The target is the Veg protein from Eubacteriales.

Target sequence: MQQADIHKVRASVYQQCGRKVLIQLDRGRNKVDIQEGVIQNAYPSVFTILVNDEQEENPPQLLSFSYSDIITRDIRMKLC

Starting antibody Fv, with each chain numbered sequentially: VH: QVQLQQSGPRLVRPSQTLSLTCAISGDSISSTRIPKSWIRQSPSRGLEWLGRTLYLLSWINEYAVSVKSRITVNPDTSRNQFTLQLNSVTPEDTALYYCARAGNPYHPDYLGYWGQGTLVTVSS VL: QSALTQPASVSGSPGQSITISCTGTSSNIGLLNVVTWYQQHPDKAPKVLLYYVKYRSSGVSSRFSGSKSGNTASLTISGLQAEDQADYHCSSFPIGGAIVFGGGTKLTVL

Predicted starting complex, target first:
């Protein structure tokens, strides 16, 4: 995986901090987990997304992902 | 049963470096996604977050803009501790210093565990 | 000069309800629900009351509740008791930034 590609992905994620996104997780076996969140931070190796519980029964969670997860398409993000 | 125990000097002279240590028991400092933070409190400034260290695929440090040029926060995994170094102190750095740890990895702003506090005076 | 503005003091009588405000900006309060409230008694470290605006920490009485409207978060204490006399601090976790605190509010129970 090339460092130039990771750098471009980080720059894109950084520009989108504060935006609502839909996060699509590929769980395999044709299963997809879709969650809504807000991009909170873009660190050098990882970024964080605040994901709310739709029913508000549980507190939100701050999840972290590597930029390589986007490149390998283990996660996909779509702006809301 | 996570506990934080602070140590370090209580009097520091102007222009010197303030060094504090926070020892963690009941958990590993290398626990991923759990920030370890330094906070100070003074009558004039209230609570002020200074910085943190956390492990997210690698060690990541973040510092408050107000002290960024003078501060270092480092983990010491062999002693299960993390440190604060604040260079070039002035009397305005006189404060009660706390270390703190997030309660769990999903709530990094949830500072659930605090050290006992160390009142540091910066004076000639 | 605190990033979040709180009233310096609030007072109330036993049994009353009071509200402490915490006002910031869209980037540190308005757009995210990452607001934490701490209670601090004299000579003690702060203790978490509420996190993510409204969720109570374990063991915290339901007399403590939280809400947010626009750029202002609020802590409400109902049925005031003498032991509620303490300092109260809000904090937020801004977009692209790190934790910031309010200036603190001294609650006096008369």
């Amino acid at each position: 995986m090339q460092q130039a590609d990771i750098h471009k992905v980080r720059a894109s994620v950084y520009q989108q901090c504060g935006r609502k996104v839909l996060i699509q997780l590929d769980r395999g076996r044709n299963k997809v987990d879709i969650q809504e969140g807000v991009i909170q931070n873009a660190y050098p190796s990882v970024f964080t997304i605040l994901v709310n519980d739709e029913q508000e029964e549980n507190p939100p969670q701050l999840l972290s992902f590597s930029y390589s997860d986007i490149i390998t398409r283990d996660i996909r993000m779509k702006l809301c | 049963q996570v506990q934080l125990q602070q140590s370090g000097p209580r009097l520091v002279r102007p222009s010197q470096t303030l060094s504090l240590t926070c020892a963690i028991s009941g958990d590993s400092i290398s626990s991923t996604r759990i920030p370890k933070s330094w906070i100070r409190q003074s009558p004039s400034r209230g609570l002020e977050w200074l910085g943190r260290t956390l492990y997210l695929l690698s060690w990541i440090n973040e510092y408050a803009v107000s002290v960024k040029s003078r501060i270092t926060v480092n983990p010491d995994t062999s002693r299960n501790q993390f440190t604060l170094q604040l260079n070039s102190v002035t009397p305005e750095d006189t404060a009660l210093y706390y270390c703190a740890r997030a309660g769990n990895p999903y709530h990094p702003d949830y500072l659930g565990y605090w050290g006992q506090g160390t009142l540091v005076t910066v004076s000639s | 000069q605190s990033a979040l503005t709180q009233p310096a003091s609030v007072s109330g009588s036993p049994g009353q309800s009071i509200t402490i405000s915490c006002t910031g900006t869209s980037s540190n309060i308005g757009l995210l629900n990452v607001v934490t409230w701490y209670q601090q008694h004299p000579d003690k470290a702060p203790k978490v009351l509420l996190y993510y605006v409204k969720y109570r920490s374990s063991g915290v009485s339901s007399r403590f509740s939280g809400s947010k409207s626009g750029n202002t978060a609020s802590l409400t204490i109902s049925g005031l008791q003498a032991e509620d006399q303490a300092d109260y601090h809000c904090s937020s976790f801004p977009i692209g930034g790190a934790i910031v605190f309010g200036g603190g509010t001294k609650l006096t129970v008369l």

All structures and binding outcomes described here are computed rather than measured.

When VH Ile60Tyr and VL Tyr51Met/Tyr55Gln are introduced into the starting design, predicted binding declines. VH Tyr60 adds hydrogen bonds to target Ser45, but VL Met51 leaves target Pro59, and VL Gln55 loses the tyrosine's hydrogen bonds to the backbone of target Glu56 and Asn58. The losses along this loop probably outweigh the gain, and the starting sequence remains the working design.

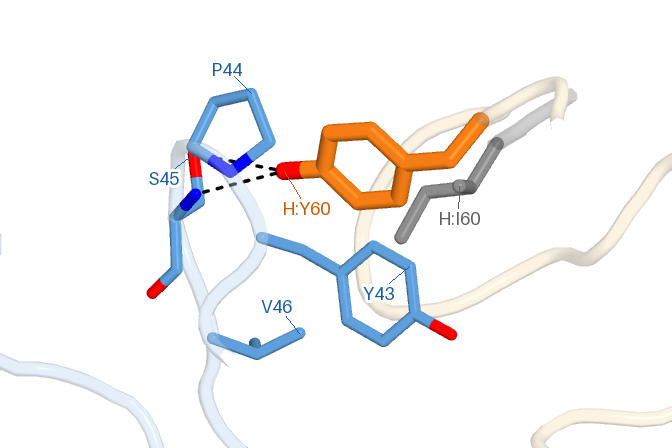
VH Ile60Tyr is shown with the old side chain in gray, the new one in orange and target Tyr43, Pro44, Ser45 and Val46 in blue. Here and below, any dashes link polar atoms that lie close in one sampled model; the description keeps to bonds found in a majority of the models.

With the working design as the baseline, VH Leu56Trp with VL Tyr52Leu/Gly96His sharply lowers predicted affinity. The original VH leucine lies against target Tyr43 and Val46, the VL tyrosine meets target Leu50 and Pro60, and the glycine bonds to the backbone of target Gln40. The variant cannot be placed reliably, so no contacts explain the decline.

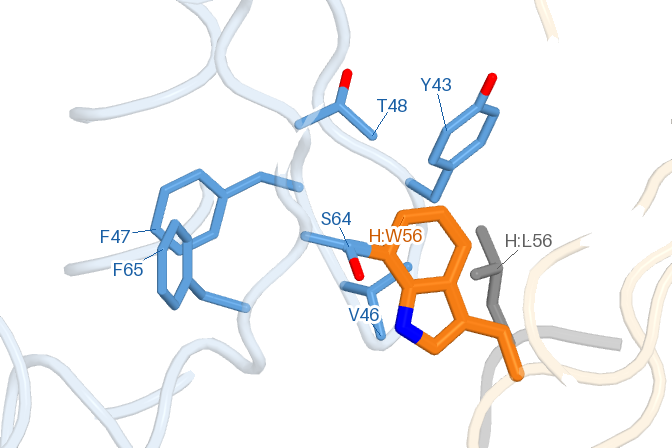
VH Leu56Trp is shown with target Tyr43, Val46, Thr48 and Ser64.

The VL Leu32Met/Tyr55Val variant shows poorer predicted binding. VL Met32 keeps target Leu50 but loses Val38, while VL Val55 gives up all of the tyrosine's contacts with the target loop from Glu56 to Pro60. Valine is plausibly too short to reach that loop, although either mutation may contribute.

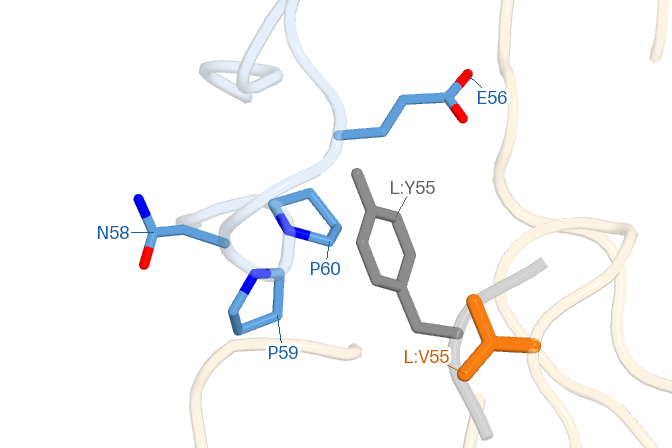
VL Tyr55Val is shown with target Glu56, Asn58, Pro59 and Pro60.

According to the prediction, the variant combining VH Leu56Met and VL Phe93Asp binds far worse than the working design. The original side chains rest against target Tyr43 and Val46, and against target Gln40, respectively. Burying a carboxylate in place of a phenyl ring could be costly, but there is no dependable structure to confirm this.

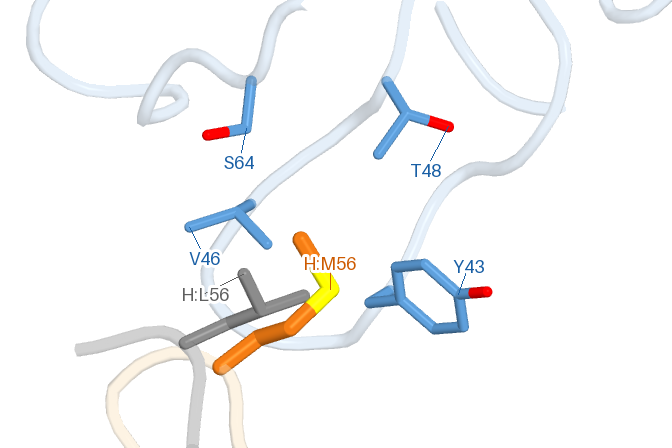
VH Leu56Met is shown with target Tyr43, Val46, Thr48 and Ser64.

Following VH Arg52Phe and VL Tyr55Phe, the modelled complex shows essentially unchanged binding, and the pair is not adopted. Target Tyr43 loses its hydrogen bonds from VH Arg52 and Glu62. VL Phe55 cannot bond to the loop backbone as tyrosine does, yet it still lies against target Asn58 and Pro59, suggesting that the ring matters more than its hydroxyl.

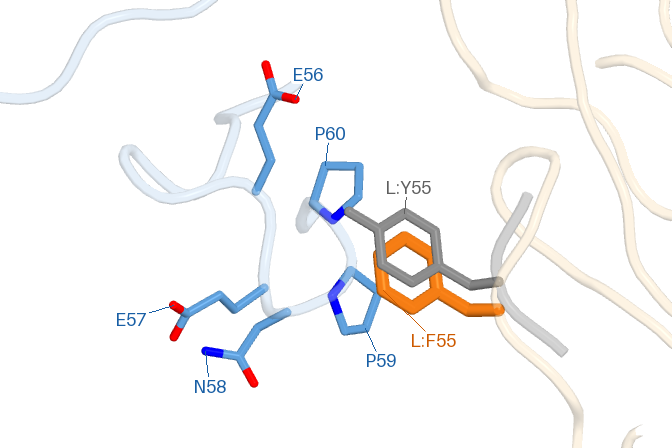
VL Tyr55Phe is shown with the target loop from Glu56 to Pro60.

When VL Leu32Phe/Tyr55Leu is introduced, predicted binding declines. The mutations enlarge the side chain that meets target Val38 and Leu50 and remove the ring beside target Pro59. The model gives no trustworthy arrangement of this complex, leaving the new contacts unknown.

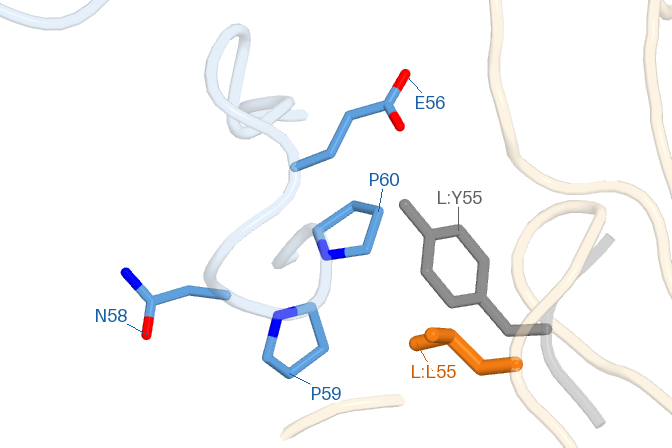
VL Tyr55Leu, from the double variant, is shown with target Glu56, Asn58, Pro59 and Pro60.

Relative to the working design, VL Tyr55Leu alone lowers predicted affinity. Leucine retains target Pro59 but loses the backbone hydrogen bonds and the packing with target Asn58 and Pro60. Hydrophobicity therefore seems insufficient here, perhaps because a flat ring covers more of the loop than a branched chain can.

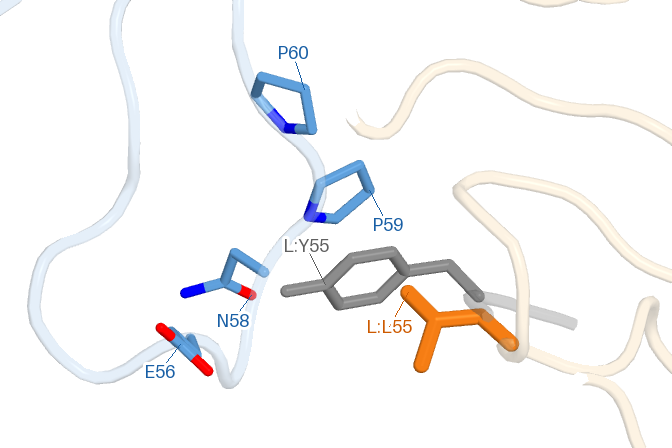
The single mutation VL Tyr55Leu is shown with target Glu56, Asn58, Pro59 and Pro60.

The variant carrying VH His107Gln and VL Gly96Leu shows better predicted binding and becomes the working design. VH Gln107 preserves the hydrogen bond to the backbone of target Pro60 and adds contact with Pro59. VL Leu96 keeps its backbone bond to target Gln40, while its side chain reaches target Tyr14 and Cys17. Both mutations add packing without sacrificing a polar anchor, and either could account for the gain.

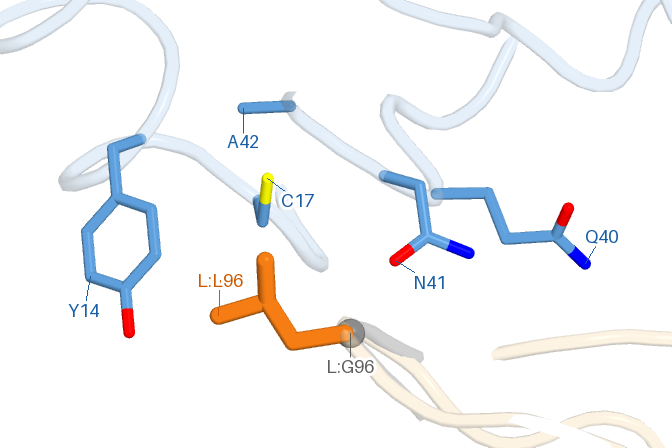
VL Gly96Leu is shown with target Tyr14, Cys17 and Gln40.

The variant with VH Leu57Tyr and VL Leu32Ile/Ile95Ser is predicted to bind much like the working design and is not retained. VH Tyr57 keeps target Val46 and adds Ser66, and VL Ser95 trades contact with target Gly18 for a hydrogen bond to Gln40. VL Ile32, however, loses target Val38, so gains and losses may cancel.

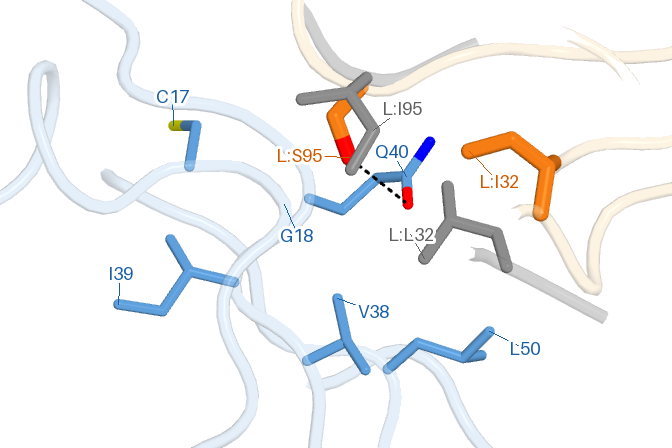
VL Leu32Ile/Ile95Ser is shown with target Cys17, Gly18, Val38, Gln40 and Leu50.

Following VH Asp109His, the modelled complex shows greatly improved binding, and the mutation is carried forward. The aspartate only grazes target Gln40 and Leu62, whereas histidine forms a hydrogen bond with the former and rests against the latter. A largely neutral ring with polar nitrogens appears well suited to this mixed surface, and removing a negative charge beside a leucine may also help. The gain belongs to this mutation alone and comes despite some lost contacts elsewhere.

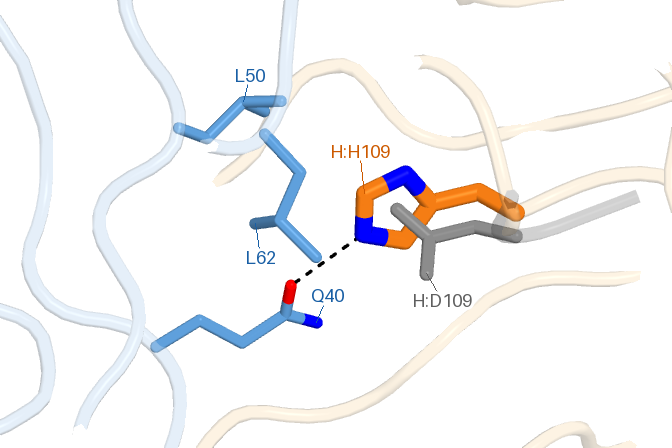
VH Asp109His is shown with target Gln40, Leu50 and Leu62.

When VH Leu54Phe and VL Val34Thr/Tyr51Met are introduced, predicted binding improves, and all three join the working design. VH Phe54 reaches target Tyr43, which the leucine does not steadily engage. VL Thr34, like valine, only skims target Leu50, and VL Met51 releases target Pro59, which VH Gln107 and VL Tyr52 now contact. The new aromatic pairing is a plausible source of the gain, but its effect is not isolated.

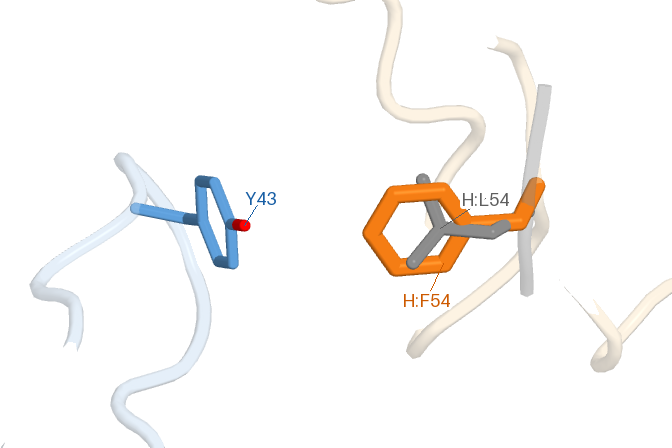
VH Leu54Phe is shown with target Tyr43.

Against this working design, VH Gly103Leu with VL Leu32Tyr lowers predicted affinity. VH position 103 has no lasting target contact with either residue. VL Tyr32 keeps target Val38 and bonds to the backbone of Gly18, but abandons target Gln40 and Leu50. VH His109 also loses its hydrogen bond to target Gln40, so added bulk at either position may disturb that part of the interface.

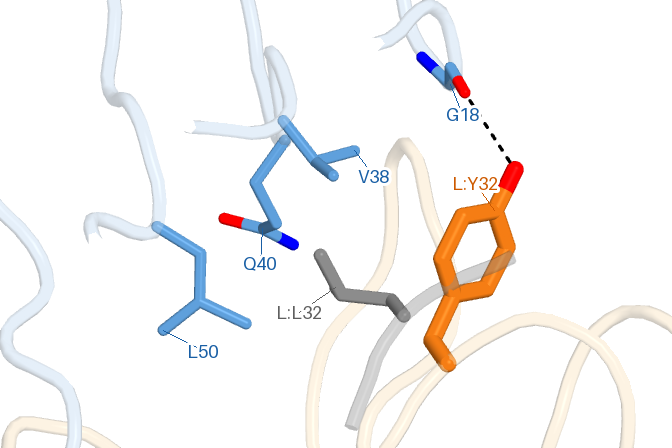
VL Leu32Tyr is shown with target Gly18, Val38, Gln40 and Leu50.

The VH Ile60Gln variant shows about the same predicted binding and is set aside. Glutamine gives up the isoleucine's contact with target Tyr43, while VH Leu56 regains contact with that ring. The isoleucine thus appears dispensable, possibly because its neighbours already surround the tyrosine.

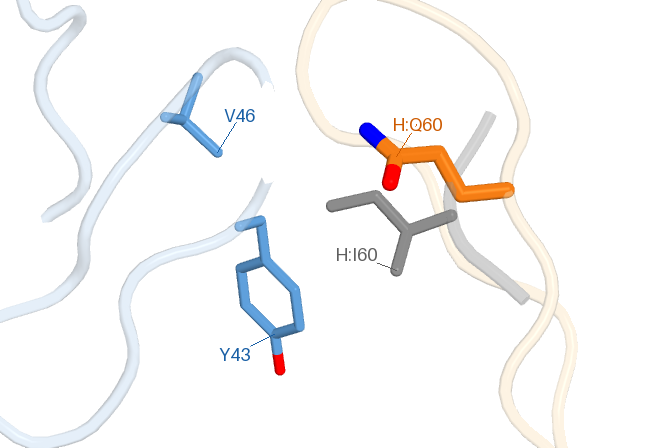
VH Ile60Gln is shown with target Tyr43 and Val46.

According to the prediction, the VL Phe93His variant binds about as well as the working design, which stays as it is. Phenylalanine here makes only marginal contact with target Gln40, and histidine bonds to it through the binder's backbone. That bond does not use the new side chain and brings no evident advantage.

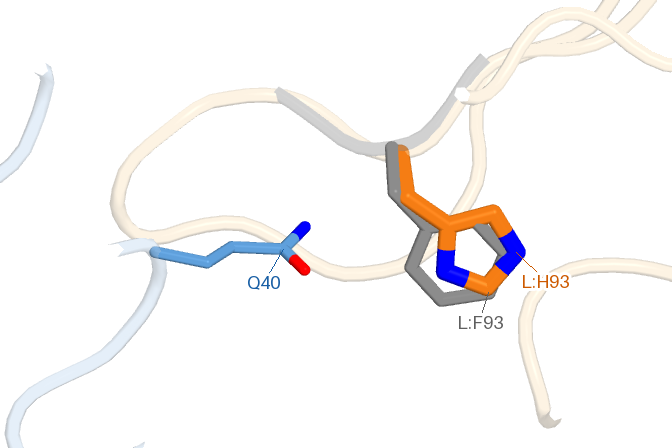
VL Phe93His is shown with target Gln40.

Following VH Arg52Tyr and VL Leu32Arg, the modelled complex shows severely impaired binding. Target Tyr43 loses its hydrogen bonds from VH Arg52 and Glu62, and VL Arg32 exchanges packing with target Val38, Gln40 and Leu50 for a hydrogen bond to Gln40. Because the earlier variant containing VH Arg52Phe tolerates the same losses at the tyrosine, the charge beside a nonpolar patch is the likelier cause, though this is an inference.

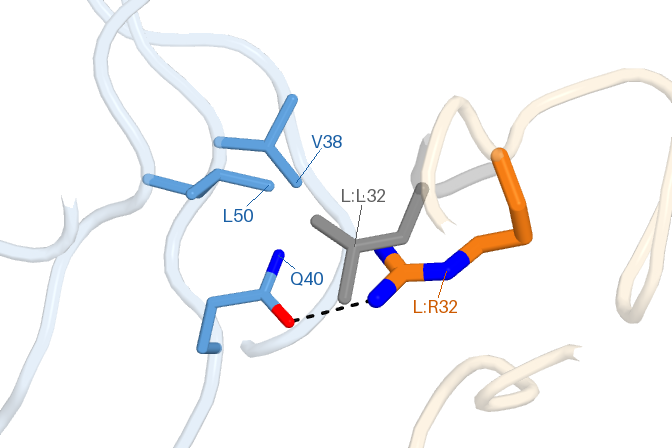
VL Leu32Arg is shown with target Val38, Gln40 and Leu50.

When VH Leu57Gly is introduced, predicted binding holds steady, and the leucine is kept. Removing the side chain forfeits packing with target Val46 and Ser66 and leaves only a glancing approach to target Ser45. VH Glu62 also loses its hydrogen bond to target Tyr43, so these interactions seem to contribute little on balance.

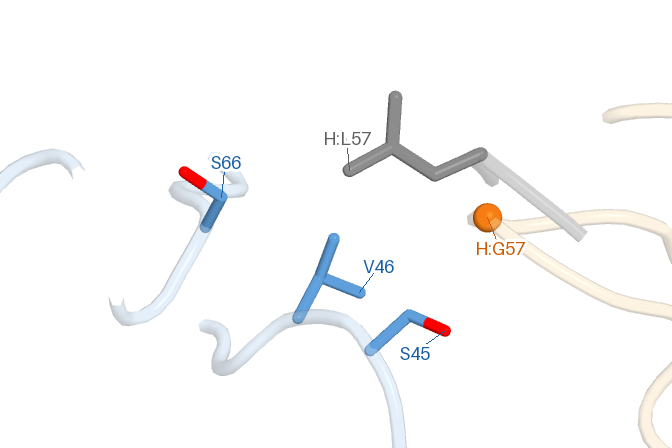
VH Leu57Gly is shown with target Ser45, Val46 and Ser66.

With the working design as the baseline, VL Asn33Tyr/Tyr55Lys/Gly97Ala lowers predicted affinity. VL Tyr33 reaches target Asn52 and the backbone of VL Ala97 bonds to target Gln40, but VL Lys55 lets go of the loop around target Asn58. VH His109 and VL Leu32 also lose interactions with target Gln40. The decline fits a need for a ring at VL position 55, although these other losses may share responsibility.

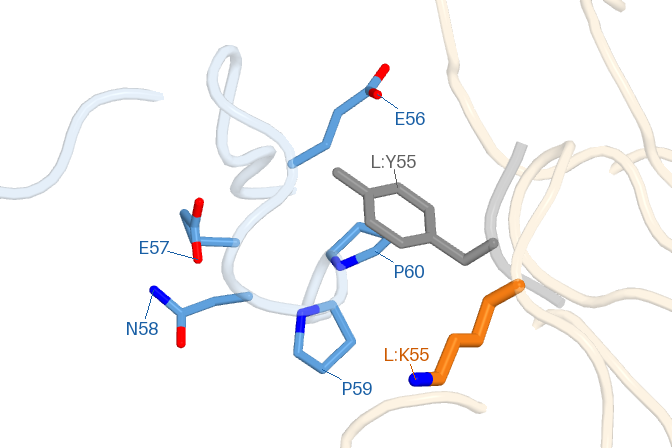
VL Tyr55Lys is shown with the target loop from Glu56 to Pro60.

The variant combining VH Leu57Gly and VL Ser57Phe/Ile95Val shows essentially unchanged predicted binding and is not adopted. VH Gly57 again sheds the leucine's packing, and VL position 57 has no stable target contact before or after. VL Val95 meets target Cys17 and Gly18 just as isoleucine does, so the smaller branched side chain appears sufficient.

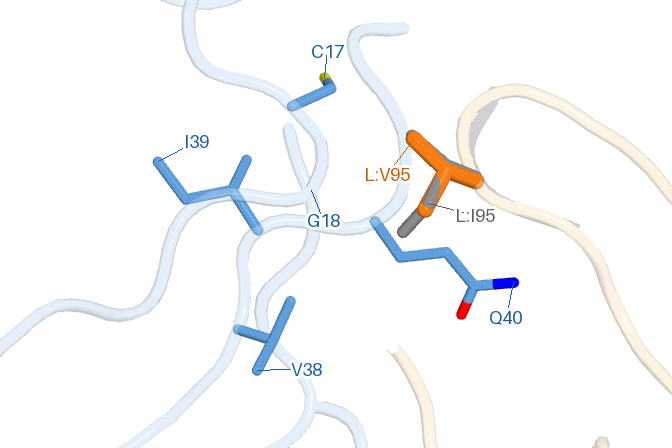
VL Ile95Val is shown with target Cys17, Gly18, Val38 and Gln40.

The best design overall carries VH Leu54Phe/His107Gln/Asp109His and VL Val34Thr/Tyr51Met/Gly96Leu. It is predicted to bind far better than the starting design, and its interface is modelled with confidence.

Final sequence: VH: QVQLQQSGPRLVRPSQTLSLTCAISGDSISSTRIPKSWIRQSPSRGLEWLGRTFYLLSWINEYAVSVKSRITVNPDTSRNQFTLQLNSVTPEDTALYYCARAGNPYQPHYLGYWGQGTLVTVSS VL: QSALTQPASVSGSPGQSITISCTGTSSNIGLLNTVTWYQQHPDKAPKVLLMYVKYRSSGVSSRFSGSKSGNTASLTISGLQAEDQADYHCSSFPILGAIVFGGGTKLTVL

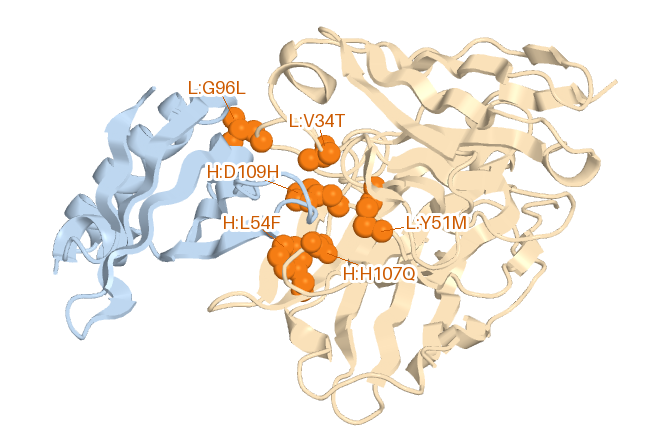
The final complex is shown with the target in pale blue, the binder in pale orange and the side chains that differ from the start as orange spheres.

The predictions favor a binder that adds packing around a preserved set of hydrogen bonds to the target's strands and adjoining loop. The backbones of VL Pro94 and Leu96 hold target Gln40, VH Tyr106 pairs with the backbone of target Leu62, and VH Gln107 bonds to that of target Pro60. The clearest single gain comes from histidine in place of aspartate at VH position 109, bridging target Gln40 and Leu62. An aromatic ring is preferred at VL position 55, against target Asn58 and Pro59, next to the salt bridge from VL Lys54 to target Glu56. Leucine at VL position 96 beside target Tyr14 and Cys17, glutamine at VH position 107 and phenylalanine at VH position 54 beside target Tyr43 are also favored, though only as parts of combined variants. Leucine remains the best supported choice at VL position 32, over target Val38 and Leu50.

The predictions argue against aliphatic or non-aromatic polar residues at VL position 55 and, less certainly, against aromatic or charged residues at VL position 32 and changes that detach VH His109 from target Gln40. The combinations containing VH Leu56Trp or VL Phe93Asp are also strongly disfavored, without a single identifiable cause. VH positions 57 and 60 and VL position 95 appear more permissive, since each accepts a substitution with little change in predicted binding.